A binder for this site on the SUF system NifU family Fe-S cluster assembly protein of Candidatus Woesearchaeota faces a mixed chemical problem. The surface is mostly helical, and its nonpolar side chains lie among lysines, arginines, histidines and a glutamate. Covering hydrocarbon releases ordered water, whereas covering a charge is costly unless a polar partner replaces that water. The binder considered here is a nanobody. All structures and outcomes below are computed, so each verdict reflects how a modelled interface is rated and has no experiment behind it.

The target sequence is: MEEIYKENIIDHYKNPRNKREMTSADVVSKEHNPLCGDEVTMYFKVDNGTITEVSFTGEGCAISQAAVSLLTDLIKGKKIEEIKKLPAETVLELLGIQISHTRIRCALLGLKTIHNGFRDR

The starting nanobody is: DVQLVESGGGLVQPGGSLRLSCAASGRTFSNYAMGWFRQAPGKEREFVVAIGRSGLTLDAVSLEGRFTISRDNAKNTVYLQINSLRPEDTAVYYCASGPDIRFFEYEVEGAYDYWGQGTLVTVSS

The predicted pose of the binder on its target:
Amino acid sequence: MEEIYKENIIDHYKNPRNKREMTSADVVSKEHNPLCGDEVTMYFKVDNGTITEVSFTGEGCAISQAAVSLLTDLIKGKKIEEIKKLPAETVLELLGIQISHTRIRCALLGLKTIHNGFRDR
Amino acid sequence: DVQLVESGGGLVQPGGSLRLSCAASGRTFSNYAMGWFRQAPGKEREFVVAIGRSGLTLDAVSLEGRFTISRDNAKNTVYLQINSLRPEDTAVYYCASGPDIRFFEYEVEGAYDYWGQGTLVTVSS
């Protein structure tokens, strides 16, 4: 069971979904993890309170990159109000493996980027 | 409405261990995030470790995993286990709590509504 999740993480790391710049994004949000240098920029288009397009760029470990890739697929088409309340546990469930306390910030970097991007909305 | 009382501080030797307790009174301990902060003499208060209502924890990376938090909802108590004590761990340790604290706010002082008076830990040099 956990082997399938590890393969999915490797797949999302090597073949990331929605990894591209977005020229005319409505929201751009950038975060970094100063401990290990992971960095993520996320781009969003929003229409009538709904996220219609999402993409990301950046560099990082397999966990952080896979988590952002998985998140972009999850949040596409969702309401901003729902995404602002997205709990950390949801991201950890998407990864499906045990995340050590030293890796938790890597795993949640994408979620932090989303929350900060929509904090005032 | 919520009172937090820390205990367990004292004088310890370098390399030793210490367990701090924070007893909470008032409402719904199990629904609150609980955190530990510390303030060394002449320094700003800094984040140590926190635990959310789900049991998800976050510790300060600079503390190298030496600080572990746990909670006992039946006793309305949160614990801080400090291992491999160093002289630079000398500080007043504060327990804090608040409702609806998101994971990324665990390390933010302003997110916590309730604070204890602190307990002094002194590590001899």

Residues are numbered sequentially along each chain, without an antibody numbering scheme. In the starting model, the nanobody's CDR3 lays Phe103 against target Ala88, Ile104 and Leu108, and Phe104 against target Leu108, Leu111 and Lys112, while its Glu107 forms a salt bridge with target Arg105. In CDR2, Ser54 hydrogen-bonds to target Glu89, Leu58 rests on target Arg105, and Asp59 makes a backbone hydrogen bond with the same arginine. Framework Val61 touches target Leu35 and Arg105.

## Valine at position 104

The mutation p.Phe104Val is disfavored by the calculation relative to the starting design. The CDR3 phenylalanine covers target Leu108, Leu111 and Lys112, but the valine variant cannot be placed on the target with confidence, so its contacts are unknown. A short, branched side chain probably cannot span the patch that the ring covers. The starting design is retained.

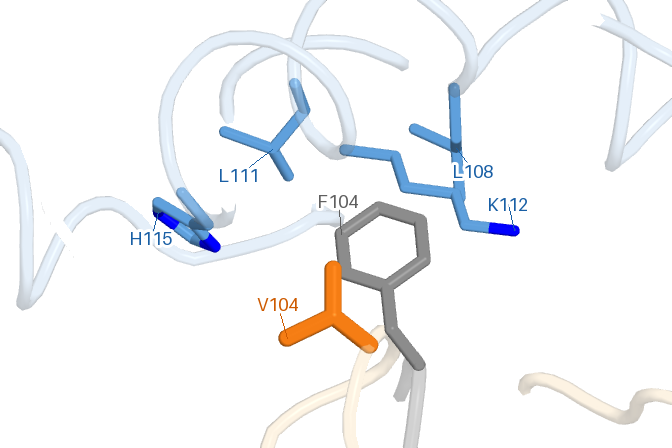
The site of p.Phe104Val beside target Leu108, Leu111, Lys112 and His115, with the old side chain in gray, the new one in orange and target residues in blue. Each close-up shows one of several predicted models, with close polar atoms joined by dashes; the description keeps to bonds found in a majority of the models.

## Positions 102, 104 and 105

With p.Arg102Leu/p.Phe104Trp/p.Glu105Asp, all in CDR3, predicted affinity rises sharply. Binder Arg102 only grazes target Lys84 and His115, whereas leucine settles against Lys85 and His115 and removes a positive charge from a lysine-rich neighborhood. Trp104 keeps the phenylalanine's partners, extends to target Arg105 and hydrogen-bonds to the backbone of target Leu108, which a phenyl ring, lacking the indole NH, cannot do. Binder Glu105 has no stable partner, but the shorter aspartate forms a salt bridge with target Arg119. Binder Leu58 loses its packing on target Arg105.

Each mutation offers a plausible gain, and this comparison cannot divide the credit. All three are carried forward in what is now the best design so far.

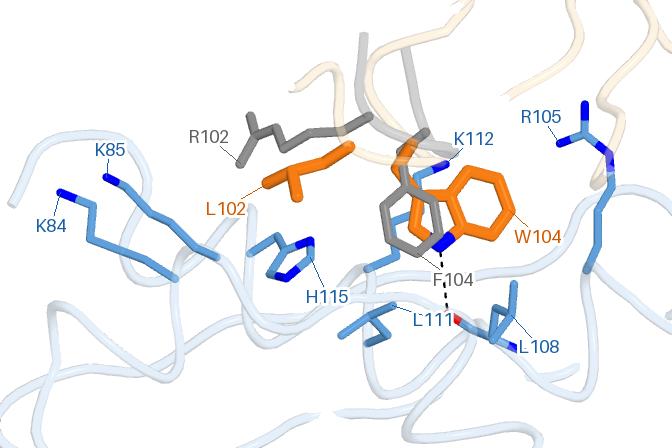
The p.Arg102Leu and p.Phe104Trp mutations among target Lys84, Lys85, Arg105, Leu108, Leu111, Lys112 and His115.

## Positions 104, 105 and 108

The variant p.Trp104Phe/p.Asp105Glu/p.Val108Gly is strongly disfavored against the best design so far. Phe104 retains target Leu108 and Lys112 but gives up Arg105, Leu111 and the backbone hydrogen bond. Binder Glu105 hydrogen-bonds to target His115 instead of pairing with Arg119, and a salt bridge gained between binder Glu107 and target Arg105 does not make up the difference. Binder position 108 has no lasting contact with either side chain, although glycine could loosen CDR3. The result suggests that leucine at 102 is not sufficient alone, without showing which mutation costs most.

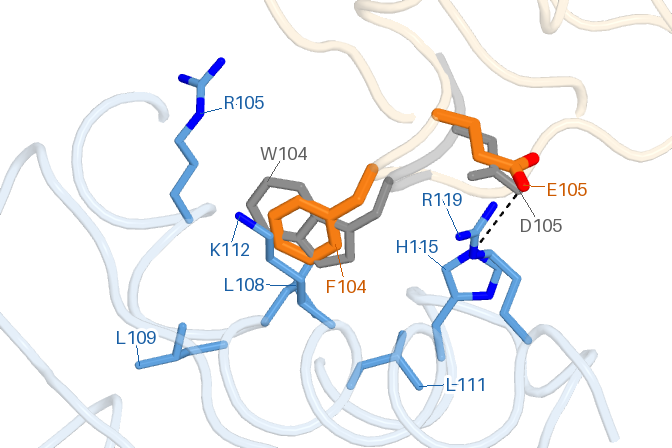
The p.Trp104Phe and p.Asp105Glu mutations, with target residues including Arg105, Leu108, Leu111, Lys112, His115 and Arg119.

## Positions 54, 102 and 103

Predicted affinity falls steeply for p.Ser54Asn/p.Leu102Ala/p.Phe103Val. In CDR2, Asn54 hardly reaches target Glu89, to which the serine is hydrogen-bonded. In CDR3, Ala102 leaves target Lys85 and His115, and Val103 keeps only Leu108 of the phenylalanine's partners. The whole pose shifts: binder Leu58 and Glu107 engage target Arg105, while Trp104 loses that arginine and its backbone hydrogen bond, and Asp105 loses its salt bridge. Shrinking two adjacent hydrophobic residues may unseat the loop, though the mutation at 54 confounds this reading.

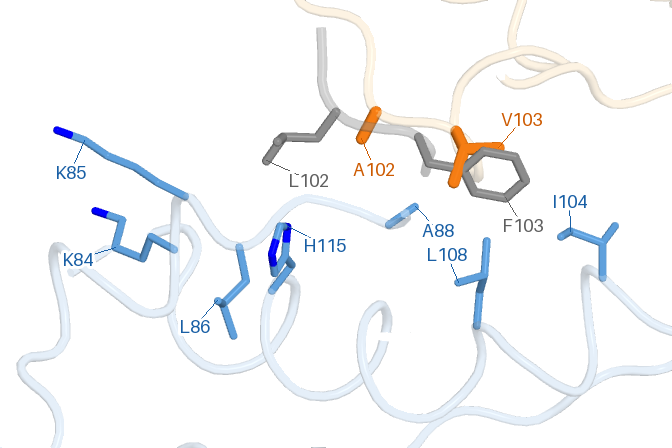
The p.Leu102Ala and p.Phe103Val mutations near target Lys85, Ala88, Ile104, Leu108 and His115.

## Lysine at position 58

The calculation heavily disfavors p.Leu58Lys. In the best design so far this CDR2 leucine only brushes target Arg105, yet with lysine no reliable pose emerges. So slight a contact cannot account for the loss. Repulsion from the arginine is possible, as is a role for leucine in shaping the binder's own loop.

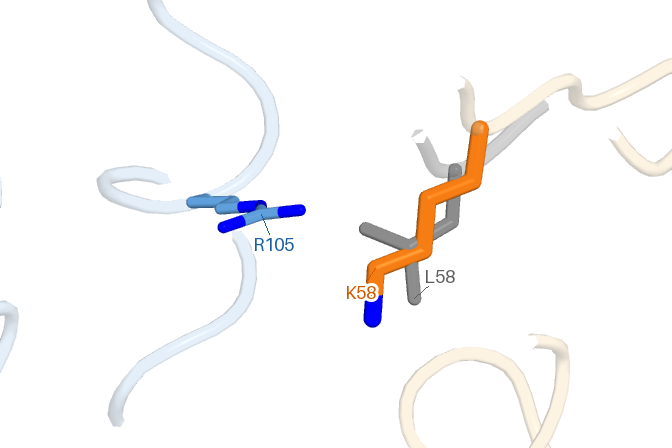
The site of p.Leu58Lys next to target Arg105.

## Tyrosine at position 105

Introducing p.Asp105Tyr makes predicted affinity fall by a wide margin. The CDR3 aspartate pairs with target Arg119, while the neutral, bulky tyrosine finds no stable partner. Its neighbors suffer too, as binder Leu102 leaves target Lys85 and Trp104 loses its hydrogen bond to the Leu108 backbone. Binder Leu58 and Glu107 again pick up target Arg105, without rescuing the variant. Since only one residue changes, this is good evidence that position 105 matters, probably because its salt bridge helps to seat the loop.

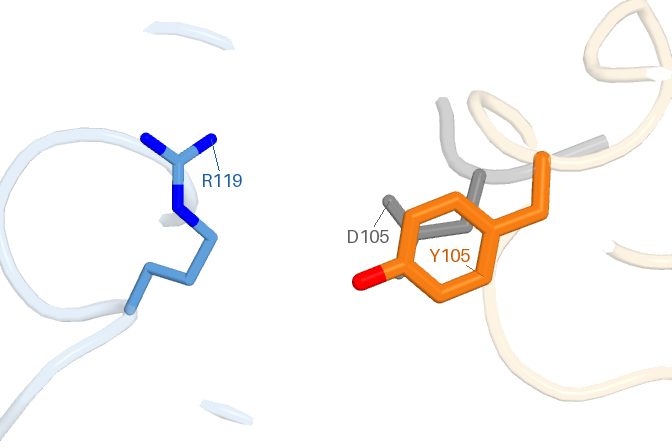
The p.Asp105Tyr mutation and target Arg119.

## Glycine at position 59

Predicted affinity is essentially unchanged by p.Asp59Gly. Both aspartate and glycine at this CDR2 position make a backbone hydrogen bond with target Arg105. An interaction made through the main chain can survive removal of the side chain, which would explain the tolerance. The best design so far keeps its aspartate.

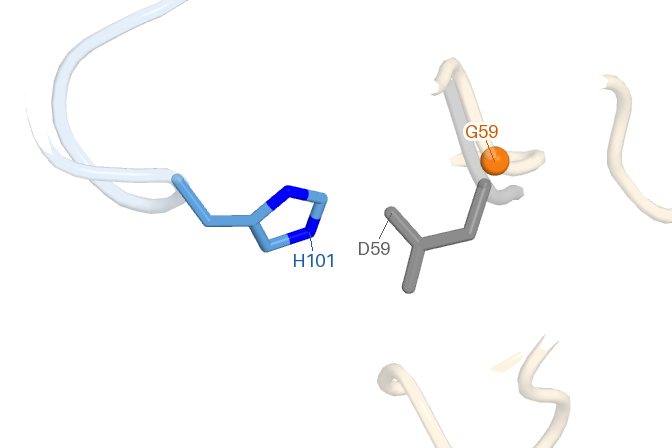
The site of p.Asp59Gly near target His101.

## Positions 54, 59 and 105

The combination p.Ser54Thr/p.Asp59Pro/p.Asp105Ser is strongly disfavored, and the model finds no dependable way to dock it. The residues replaced supply the hydrogen bond to target Glu89, the backbone bond with Arg105 and the salt bridge to Arg119. Threonine adds a branch, proline restricts the main chain and has no amide hydrogen, and serine lacks the charge to pair with arginine. Any of these could contribute, and none can be singled out.

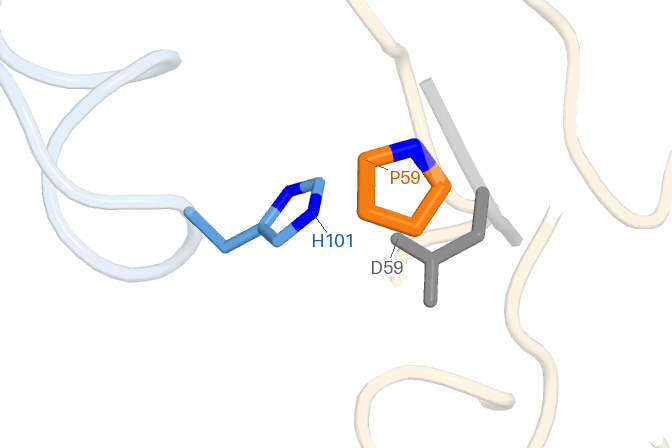
The site of p.Asp59Pro near target His101.

## Phenylalanine at position 56

For p.Leu56Phe, predicted affinity drops substantially. The CDR2 leucine lies on target Leu92 and Ile104, and phenylalanine reaches further, to Ala88 and Leu108 as well. That ground is already occupied by binder Phe103, which now loses target Ile104 and moves onto Leu111, while Trp104 loses its backbone hydrogen bond. New contacts of binder Leu58 with target Arg105 and of Asp59 with target His101 do not compensate. The larger ring appears to crowd CDR3, so that more contact at one position makes a poorer interface overall.

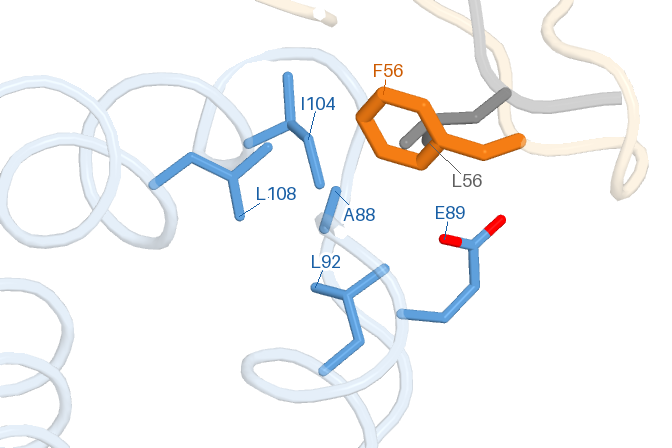
The p.Leu56Phe mutation among target Ala88, Glu89, Leu92, Ile104 and Leu108.

## Asparagine at position 57

The calculation is indifferent to p.Thr57Asn. Threonine at this CDR2 position scarcely meets target His101, and asparagine forms a hydrogen bond with it. An exposed hydrogen bond often just replaces one with water, which may be why no benefit appears. The mutation is not adopted.

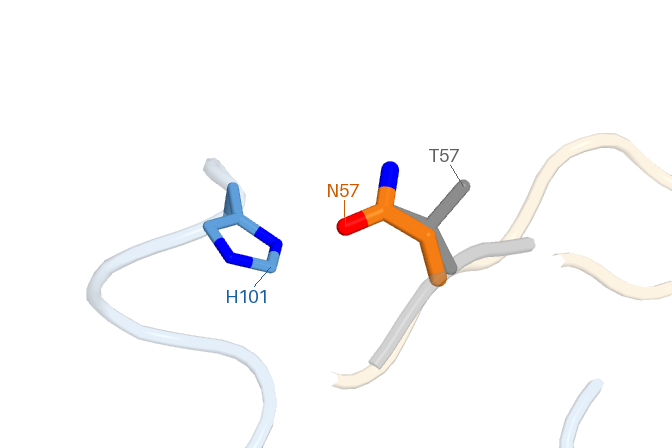
The p.Thr57Asn mutation beside target His101.

## Positions 54, 104 and 108

Predicted affinity falls a long way with p.Ser54Thr/p.Trp104Phe/p.Val108Gly, and the variant's placement on the target is uncertain. It alters the serine that meets target Glu89, removes the indole that spans target Arg105, Leu108, Leu111 and Lys112, and strips the side chain from a CDR3 residue with no steady partner. Each mutation has appeared in another disfavored combination, but none alone, so the cause remains unresolved.

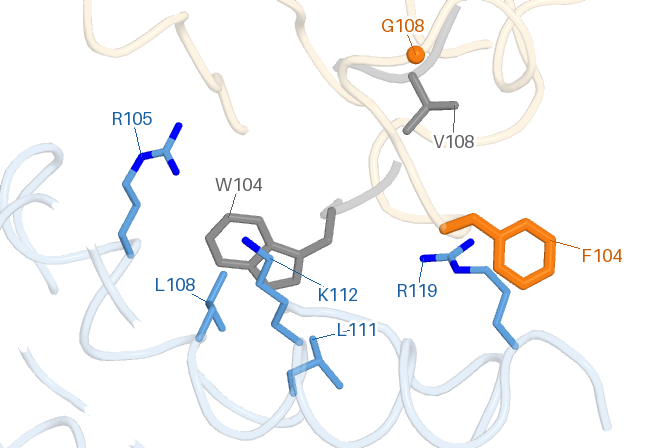
The p.Trp104Phe and p.Val108Gly mutations, with the variant superimposed on the earlier design's pose, near target Arg105, Leu108, Leu111, Lys112 and Arg119.

## Asparagine at position 54

On its own, p.Ser54Asn leaves predicted affinity about where it was. Like serine, asparagine both touches target Glu89 and hydrogen-bonds to it, so either small donor seems to serve. By inference, the large loss when this mutation accompanies Ala102 and Val103 stems mainly from those CDR3 changes. Serine stays in the best design so far.

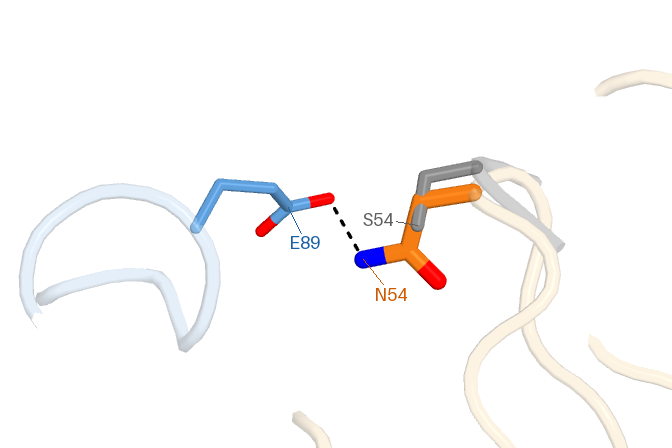
The p.Ser54Asn mutation beside target Glu89.

## Tyrosine at position 58

The variant p.Leu58Tyr is markedly disfavored by the calculation. Tyrosine lies against target Arg105, which leucine only skims, so the contacts do not explain the result. Because a neutral ring and a lysine both fare badly here, charge repulsion cannot be the whole account. Leucine may instead suit the local structure of CDR2.

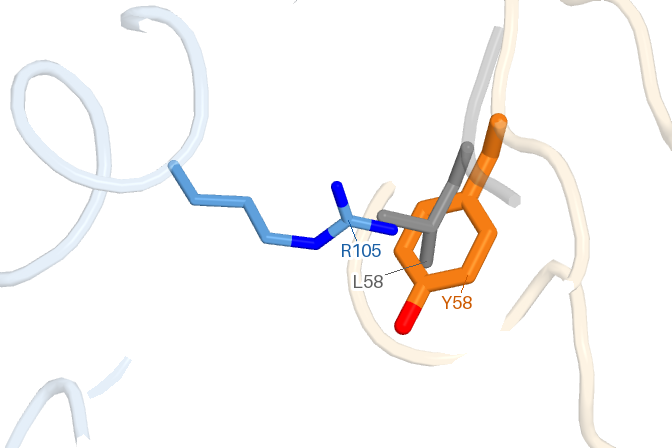
The p.Leu58Tyr mutation next to target Arg105.

## Positions 54, 102 and 104

A large fall in predicted affinity follows p.Ser54Phe/p.Leu102His/p.Trp104Phe. Phe54 cannot donate a hydrogen bond to target Glu89 and hardly touches it. His102 stays against target His115 and hydrogen-bonds to it and to the Lys84 backbone, but leaves Lys85. Phe104 retains target Arg105, Leu108 and Lys112 while losing Leu111 and the backbone hydrogen bond. Binder Leu58 and Glu107 once more engage target Arg105. The added polar interactions apparently fail to offset the losses, although no mutation is isolated.

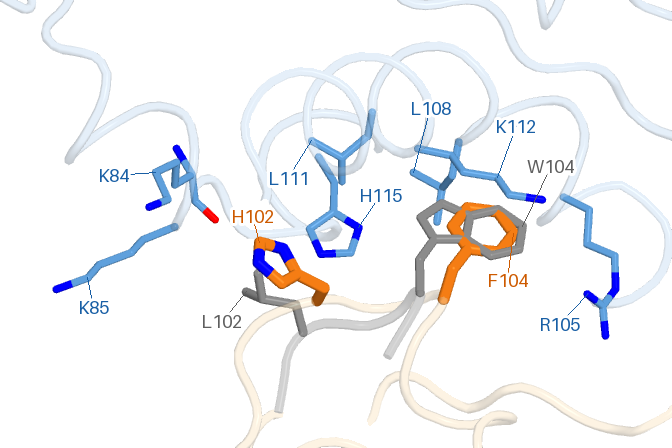
The p.Leu102His and p.Trp104Phe mutations among target Lys84, Lys85, Arg105, Leu108, Leu111, Lys112 and His115.

## Tryptophan at position 57

The mutation p.Thr57Trp is favored by the calculation. Where threonine makes only marginal contact with target His101, tryptophan lies against it and adds a backbone hydrogen bond. Since asparagine also hydrogen-bonds to this histidine without benefit, the gain probably comes from the broad aromatic surface, perhaps helped by a better-placed main chain. The mutation is carried forward.

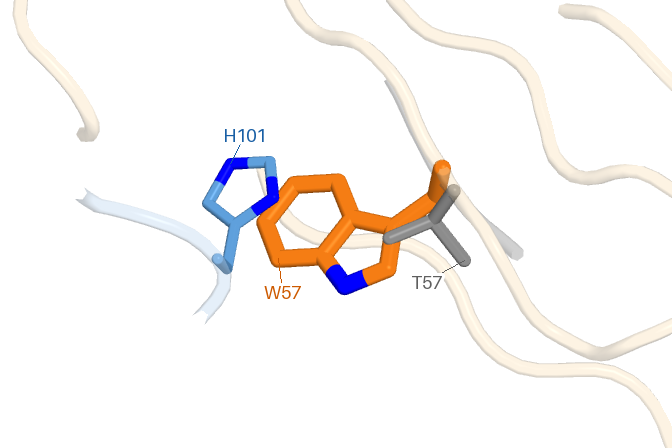
The p.Thr57Trp mutation beside target His101.

## What the target asks of a binder

The best design overall carries p.Thr57Trp/p.Arg102Leu/p.Phe104Trp/p.Glu105Asp. Its predicted affinity is far above that of the start, and its interface is modelled with confidence.

Its sequence is: DVQLVESGGGLVQPGGSLRLSCAASGRTFSNYAMGWFRQAPGKEREFVVAIGRSGLWLDAVSLEGRFTISRDNAKNTVYLQINSLRPEDTAVYYCASGPDILFWDYEVEGAYDYWGQGTLVTVSS

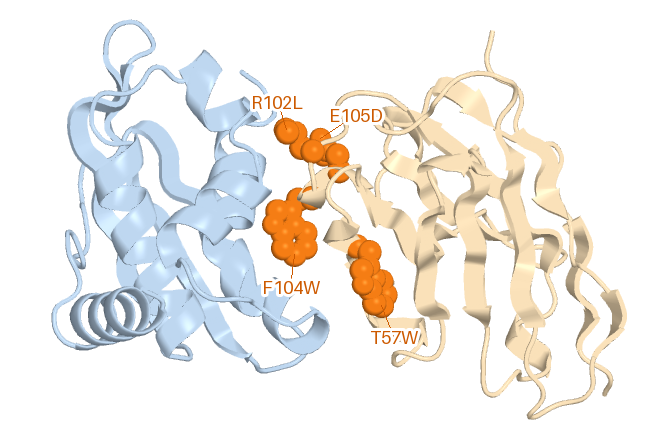
The final complex, with the target in pale blue, the binder in pale orange and side chains that differ from the start as orange spheres.

The predictions favor a CDR3 with three consecutive hydrophobic residues followed by a short acid. Binder Leu102 covers target Lys85 and His115, Phe103 covers Ala88, Ile104 and Leu108, and Trp104 stretches from Arg105 to His115 while hydrogen-bonding to the Leu108 backbone. Binder Asp105 pairs with target Arg119 and also hydrogen-bonds to His115. The support for Leu102, Phe103 and the choice of tryptophan over phenylalanine comes from combined mutations only.

In CDR2, the predictions favor a small hydrogen-bond donor at 54 for target Glu89, leucine at 56 by target Leu92, a large aromatic at 57 on target His101, and leucine at 58. Position 59 tolerates aspartate or glycine, both preserving the backbone bond with target Arg105. Framework Val61, which is never varied, rests on target Pro34 and Leu35.

The calculations argue against shrinking the hydrophobic CDR3 residues, exchanging the acid at 105 for tyrosine, crowding Phe103 with a ring at 56, and placing lysine or tyrosine at 58. Extra contacts, especially with target Arg105, are a poor guide by themselves, since they repeatedly appear in disfavored variants whose CDR3 has lost part of its hold on the helical surface.